# Side-chain requirements of a nanobody interface with a YwqK family antitoxin

The surface covered by the binder was a stretch of β-strands and adjoining loops on a bacterial antitoxin of the YwqK toxin-antitoxin family, where aromatic and aliphatic side chains lay among charged ones. The binder was a nanobody (VHH) of 118 residues. All structures and outcomes described here were computed, and each effect on binding reflects how favorably a predicted complex was judged, with nothing measured.

Target sequence: MNEELVVDGERVDRYANGTVKAVGHVRDGQLDGAWRWYRIDGSLMRTGQFDLGVQVGQWQTFDRTGRLVKTTTFKPRPVA

Starting nanobody: QVQLVESGGGLVQPGGSLRLSCAASGFISSIIAMNWYRQVPGQGLEWVTSIMDDGHTEYADSVKGRFTVSRDNPKSTVSLQMNSLKPEDTGVYYCMAFTLLPGADDHWGQGTQVTVSS

Computed backbone of the complex, before any changes:
């Protein structure tokens, strides 16, 4: 069922009613780059980005009216 | 995999109170929001309230001031205190966990019935 998690490229996940749940990219089976999440009613809930599965940079949470209610900043991916 | 179990529903008179609980188990570290929805007879599914992993809460206008969502344990249990209940609040209340993982279904509980009637 979830074998599509290993498919690289743009990804759109949907709720059972067909509305968009999440949009972003997958690389090497991991979340990578910008991602957006939506509530079941279609309102934007959260934006952020990953560096191969690691949360990085600014992450923003919005209320149902579209107002920014929180920003969290994550450090860049650690250098090996 | 996340499992959710709601409890606390029941029959109550108008003006009364109930406290619902949602207990999460399994891979709870993937949960970024816990939500309450309700299925009201003759209507579609209605969002009621949410509590985010950062503590932010949000309420539908129809319940604001009467309902309070809270986290009893930082990651595993969420409660919904419902005060000043009205017949219009009657319905099946579902807890739903929203996770960051793409491709995973949203995790819903089985629901708990709330009936507000004389």
């Amino acid at each position: 069922m979830n074998e599509e998690l290993v498919v690289d490229g743009e990804r759109v996940d949907r709720y059972a009613n067909g509305t968009v749940k999440a949009v972003g990219h997958v690389r090497d089976g991991q979340l990578d780059g910008a991602w957006r999440w939506y509530r079941i009613d279609g309102s934007l809930m959260r934006t952020g980005q990953f560096d191969l599965g690691v949360q990085v940079g600014q992450w923003q949470t919005f209320d149902r009216t579209g107002r920014l209610v929180k920003t969290t900043t994550f450090k860049p991916r650690p250098v090996a | 995999q996340v499992q959710l179990v709601e409890s606390g529903g029941g029959l109550v008179q108008p003006g009364g109170s109930l406290r619902l609980s949602c207990a999460a188990s399994g891979f709870i570290s993937s949960i970024i929001a816990m939500n309450w929805y309700r299925q009201v007879p003759g209507q579609g599914l209605e969002w009621v309230t949410s509590i985010m992993d950062d503590g932010h809460t949000e309420y539908a206008d129809s319940v604001k001031g009467r309902f309070t969502v809270s986290r009893d344990n930082p990651k595993s249990t969420v409660s919904l205190q419902m005060n000043s209940l009205k017949p219009e609040d009657t319905g099946v209340y579902y807890c739903m966990a929203f996770t960051l993982l793409p491709g995973a279904d949203d995790h819903w509980g089985q629901g708990t019935q709330v009936t507000v009637s004389s």

Numbering runs sequentially along each chain and follows no antibody convention. In the starting model, the nanobody's CDR3 lay against target Tyr15, Lys21, Leu31 and Trp37, while CDR1 touched target Met45. CDR2 reached target Arg39, Arg46, Val69 and Lys70, and the framework met target Ile40 and Arg64. Every substitution was made in the nanobody, and each mutant was built on and compared with the working design, the best sequence up to that point.

## 1. Ser30Gly + Leu100Tyr

The Ser30Gly + Leu100Tyr mutant outperformed the starting design in silico and became the working design. In CDR3, Leu100 had packed only against target Trp37, whereas tyrosine also reached Leu31, Phe50 and Gln55. Nanobody His56 gained a contact with target Thr61 as well. Position 30 in CDR1 made no stable contact as either serine or glycine. A broad ring filling a largely hydrophobic patch was thus the likelier explanation, although the substitutions were not tested separately.

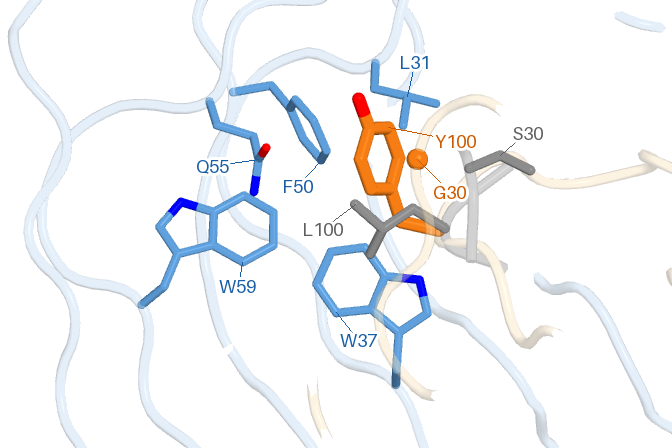
Leu100Tyr and Ser30Gly are shown with target Leu31, Trp37, Phe50, Gln55 and Trp59, with old side chains in gray, new ones in orange and target residues in blue. Throughout, dashed lines are the polar contacts of just the one model drawn; the discussion ignores those that don't recur across predictions.

## 2. Ser50Tyr + Pro102Tyr

Ser50Tyr + Pro102Tyr underperformed in silico and was discarded. Ser50 in CDR2 had only grazed target Arg64, while Pro102 in CDR3 had rested against target Arg11, Leu31 and Trp35. The mutant could not be placed reliably on the target, so its contacts were unknown. Either large ring may have crowded the interface, and removing proline may have loosened the loop.

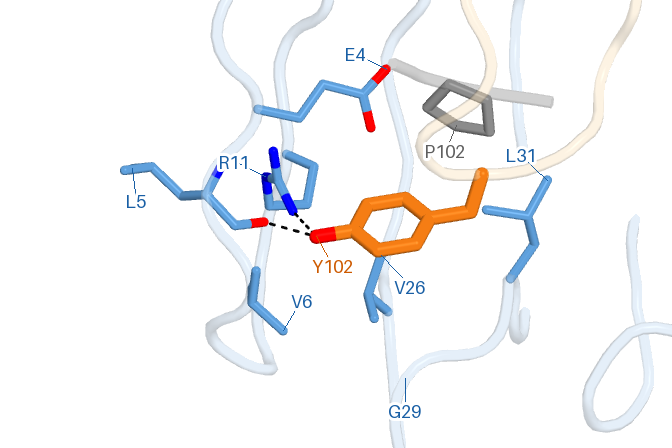
Pro102Tyr is shown near target Val6, Arg11 and Leu31.

## 3. Gly55Asn

Gly55Asn performed on a par with the working design in silico and was not retained. This CDR2 glycine had brushed target Lys70, and asparagine formed no lasting contact. The position appeared to contribute little directly to the interface.

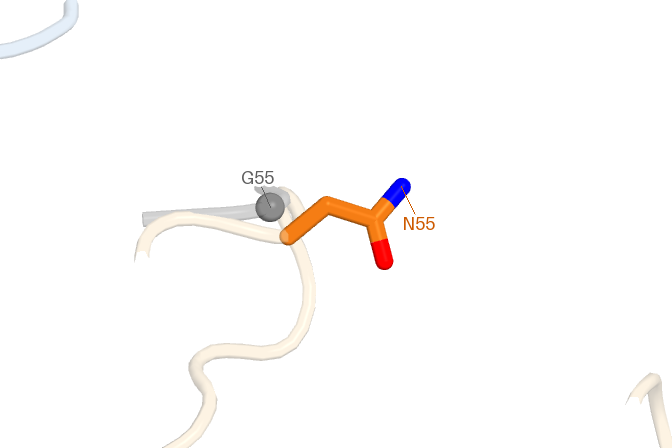
Gly55Asn is shown with no target residue close enough to be drawn.

## 4. Ile32Ala + Phe98Tyr + Tyr100Arg

With Ile32Ala + Phe98Tyr + Tyr100Arg, the nanobody underperformed by a wide margin in silico, and the working design stood. All three original residues had touched target Trp37, and Phe98 had also packed against target Tyr15, Lys21 and Met45. No dependable complex emerged. Shortening Ile32 and putting a charge in place of the Tyr100 ring plausibly stripped hydrophobic cover from Trp37, but the effect of each substitution remained unresolved.

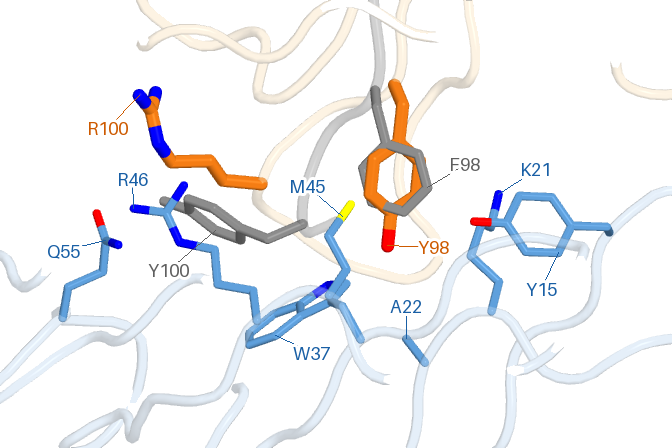
Tyr100Arg and Phe98Tyr are shown with target Tyr15, Lys21, Trp37, Met45 and Arg46.

## 5. Asp54Trp + His56Ile + Gly103Gln

Asp54Trp + His56Ile + Gly103Gln severely underperformed in silico and was set aside. In CDR2, Asp54 had formed a salt bridge with target Arg46, a hydrogen bond with Thr61 and a backbone hydrogen bond with Lys70. His56 had packed against target Thr61 and Val69, and the backbone of Gly103 in CDR3 had bonded to target Asp13. The mutant's placement was uncertain. Tryptophan could not have supplied the salt bridge, though the other substitutions may also have contributed.

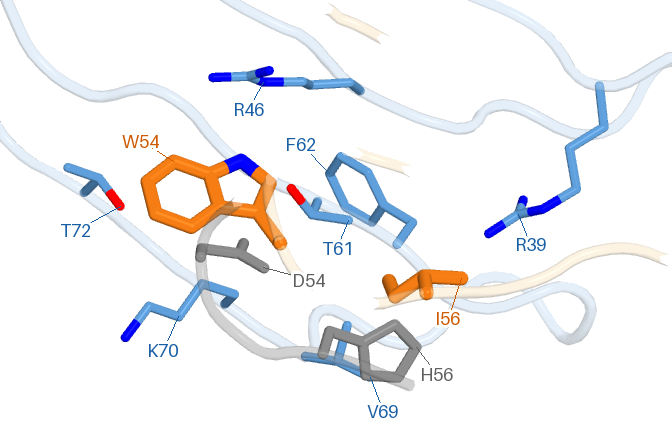
Asp54Trp and His56Ile are shown with target Arg46, Thr61, Val69 and Lys70.

## 6. Asp54Gln + His56Ser + Phe98Leu

The combination Asp54Gln + His56Ser + Phe98Leu underperformed in silico and was dropped. Glutamine kept position 54 polar but offered no negative charge to target Arg46. Serine had less surface than histidine to lay against target Val69, and leucine replaced the ring beside target Tyr15 and Met45. Without a trustworthy model of the complex, these possible costs could not be separated.

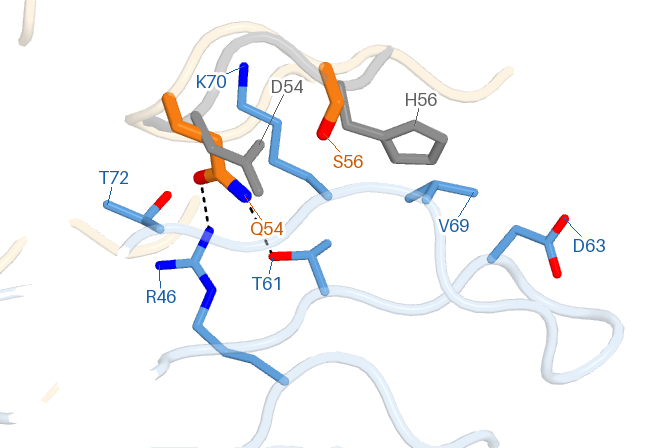
Asp54Gln and His56Ser are shown with target Arg46, Thr61, Val69 and Lys70.

## 7. Gly103Met

On its own, Gly103Met underperformed the working design in silico and was not kept. Glycine had bonded to target Asp13 through its backbone, and the methionine mutant had no well-defined binding position. A long side chain may have been hard to accommodate where the loop ran so close to the target.

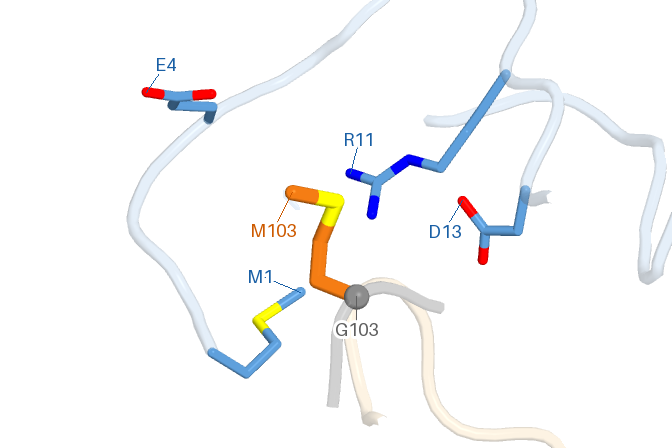
Gly103Met is shown near target Met1, Glu4, Arg11 and Asp13.

## 8. Tyr100Phe + Gly103Pro + Asp106Arg

Tyr100Phe + Gly103Pro + Asp106Arg underperformed heavily in silico, leaving the working design unchanged. Asp106 in CDR3 had formed a salt bridge with target Lys21, so arginine would have brought like charges together. Proline lacks the backbone NH with which Gly103 could bond to target Asp13, and phenylalanine lacks the hydroxyl of Tyr100. Any of these might have mattered, but no reliable complex was available to show which.

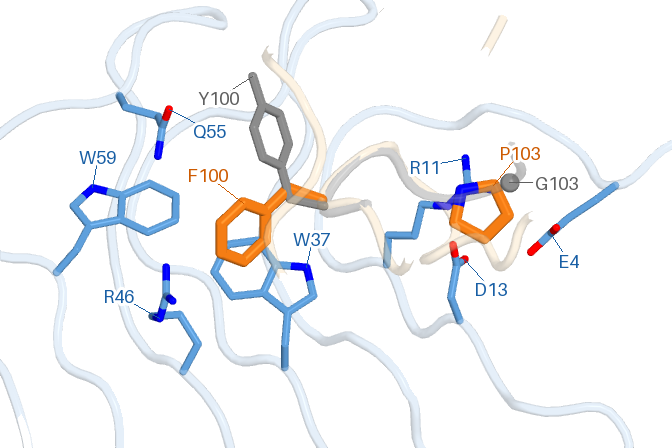
Tyr100Phe and Gly103Pro, laid onto the earlier design's pose, are shown with target Asp13, Trp37, Arg46 and Gln55.

## 9. Asp54Ser

The single substitution Asp54Ser underperformed by a large margin in silico and was rejected. The mutant lacked a convincing placement. Serine can form hydrogen bonds, but it is shorter than aspartate and uncharged. The result suggested that the carboxylate linking target Arg46 and Thr61 was an anchor of the interface, consistent with the earlier mutants containing tryptophan or glutamine here.

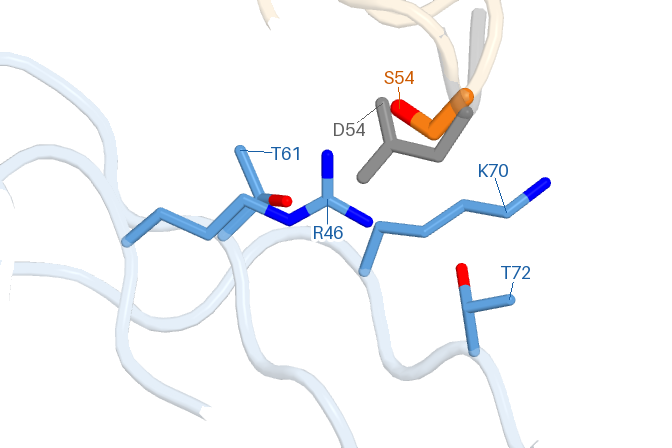
Asp54Ser is shown with target Arg46, Thr61, Lys70 and Thr72.

## 10. Asp53Leu

Asp53Leu underperformed in silico and was not carried forward. Like its CDR2 neighbor, Asp53 had formed a salt bridge with target Arg46, which the similarly sized but nonpolar leucine could not do. The mutant's binding position was unresolved, but the outcome implied that this arginine favored a pair of acidic partners.

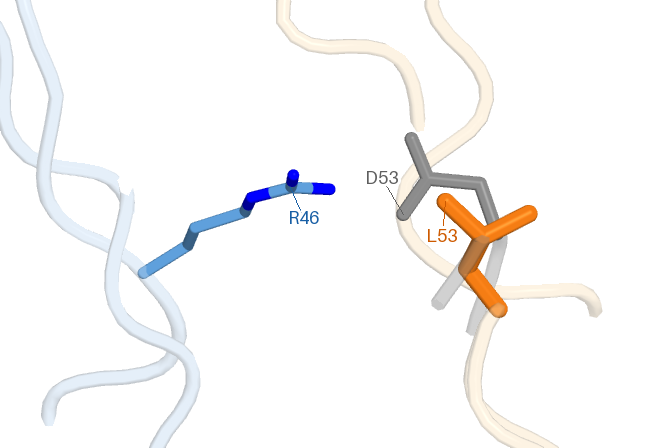
Asp53Leu is shown beside target Arg46.

## 11. Ile32Leu + Asp54Lys + Tyr100Phe

A large drop followed Ile32Leu + Asp54Lys + Tyr100Phe, which underperformed in silico and was abandoned. The substitutions at positions 32 and 100, both previously against target Trp37, were conservative. Lysine at position 54, however, put a positive charge where aspartate had paired with target Arg46 and lain against Lys70. No credible complex was obtained, and given the serine result, the loss of Asp54 could have been explanation enough.

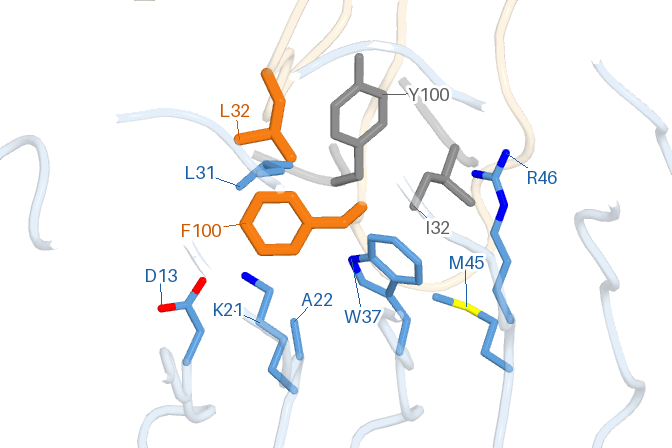
Tyr100Phe and Ile32Leu are shown with target Leu31, Trp37, Met45 and Arg46.

## 12. His56Arg

His56Arg greatly underperformed the working design in silico and was discarded. Histidine had laid its ring against target Thr61 and Val69, whereas the arginine mutant could not be positioned with confidence. A flexible, positively charged chain probably suited this packing site poorly, particularly with target Lys70 nearby.

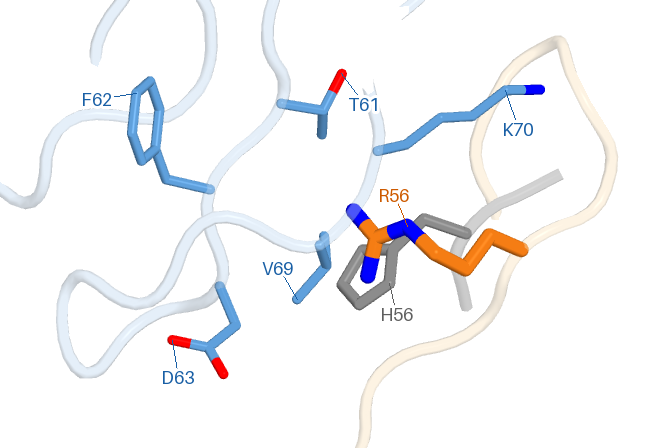
His56Arg is shown with target Thr61, Asp63, Val69 and Lys70.

## 13. His56Asn + Tyr100Leu

The His56Asn + Tyr100Leu mutant underperformed in silico, and neither substitution was kept. It removed the ring over target Thr61 and Val69 and restored the leucine that had originally reached only target Trp37. Reduced packing at either site was a reasonable inference, although the modelled complex was too uncertain to confirm it.

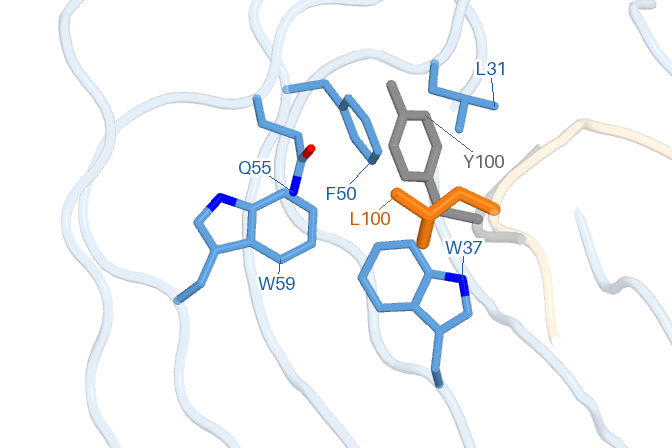
Tyr100Leu is shown with target Leu31, Trp37, Phe50, Gln55 and Trp59.

## 14. Ile32Phe

Ile32Phe outperformed the working design in silico and replaced it. Isoleucine at this CDR1 position had touched only target Trp37, while phenylalanine extended to Met45, Arg46 and Trp59. Nanobody Thr99 and Tyr100 gained backbone hydrogen bonds with target Lys21 and Trp37, respectively, although His56 lost contact with target Thr61 and Tyr100 with Gln55. The gain belonged to this substitution alone, probably because a flat ring covered the aromatic, methionine and arginine side chains better than a branched chain did.

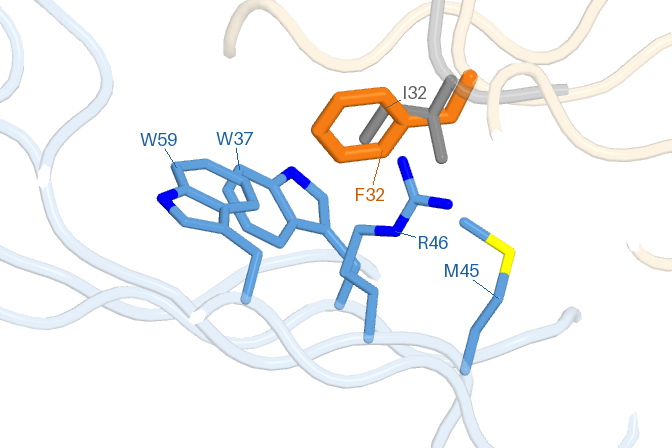
Ile32Phe is shown with target Trp37, Met45, Arg46 and Trp59.

## 15. Phe32Ile + Tyr100Leu + Pro102Ile

Phe32Ile + Tyr100Leu + Pro102Ile underperformed in silico, so the working design was retained. Ile32 kept target Met45 and Arg46 but lost Trp37 and Trp59, and Leu100 kept target Trp37 but lost Leu31 and Phe50. Nanobody Asp54 also lost its bonds to target Arg46 and Thr61, and Met52 its packing against Thr61. Ile102 added target Asp13 and Trp37 to proline's contacts, and nanobody Ser50 bonded to target Arg64, but these gains apparently did not offset the losses.

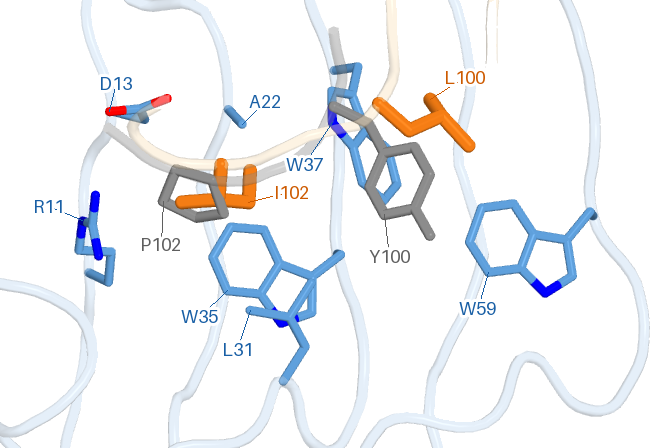
Pro102Ile and Tyr100Leu are shown with target Arg11, Asp13, Leu31, Trp35 and Trp37.

## 16. His56Tyr + Phe98Asn + Gly103Ser

His56Tyr + Phe98Asn + Gly103Ser outperformed the working design by a wide margin in silico and was adopted. Where His56 had touched only target Val69, tyrosine also covered Thr61 and Asp63. Asn98 gave up phenylalanine's packing against target Tyr15, Lys21 and Trp37, but kept Met45 and formed a hydrogen bond with Tyr15. The backbone bond at position 103 moved from target Asp13 to Lys21.

Elsewhere, nanobody Tyr37 and Met96 gained packing against target Ile40, and Tyr100 bonded to target Arg46. Nanobody Phe32 lost target Trp59, while Glu58 lost contact with the like-charged target Asp63. Broader packing, new polar bonds and relieved repulsion may all have helped, and no single substitution could be credited.

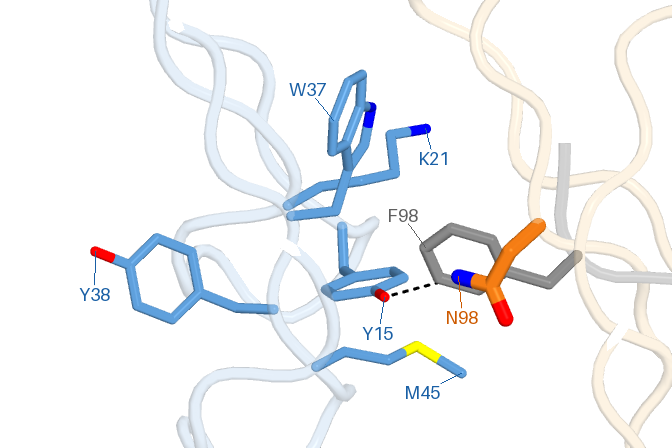
Phe98Asn is shown with target Tyr15, Lys21, Trp37, Tyr38 and Met45.

## The resulting design and the preferences of the target

The best design overall carried Ser30Gly + Ile32Phe + His56Tyr + Phe98Asn + Leu100Tyr + Gly103Ser. It far outperformed the starting nanobody in silico, and its interface was predicted with confidence.

Final nanobody: QVQLVESGGGLVQPGGSLRLSCAASGFISGIFAMNWYRQVPGQGLEWVTSIMDDGYTEYADSVKGRFTVSRDNPKSTVSLQMNSLKPEDTGVYYCMANTYLPSADDHWGQGTQVTVSS

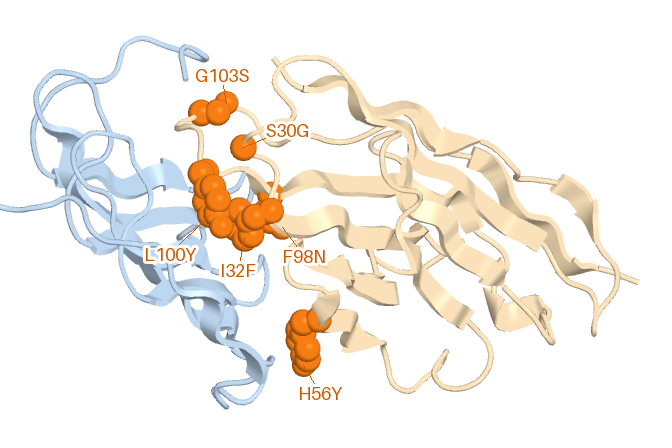
The final complex is shown with the target in pale blue, the nanobody in pale orange and the side chains that differ from the start as orange spheres.

The predictions favored a binder that combined aromatic packing with acidic anchors. Around target Trp37, Met45 and Phe50, they preferred phenylalanine at nanobody position 32 and, on less direct evidence, tyrosine at 100. Target Arg46 called for aspartates at 53 and 54, each supported by a single substitution. Nanobody Glu58 paired with target Arg39 and Arg64, and Asp106 with target Lys21, though neither was tested alone. Tyrosine at 56 over target Thr61 and Val69, asparagine at 98 beside target Tyr15, and serine at 103 were favored as a set.

The predictions argued against removing either CDR2 aspartate, placing arginine at 56, or putting a long side chain such as methionine at 103. Small or aliphatic replacements for the rings at 32, 56 and 100 also fared poorly, mostly in combination with other substitutions. The favored pattern was rings over the target's hydrophobic patches, carboxylates facing its basic residues, and a small side chain at 103, where the CDR3 backbone met the target.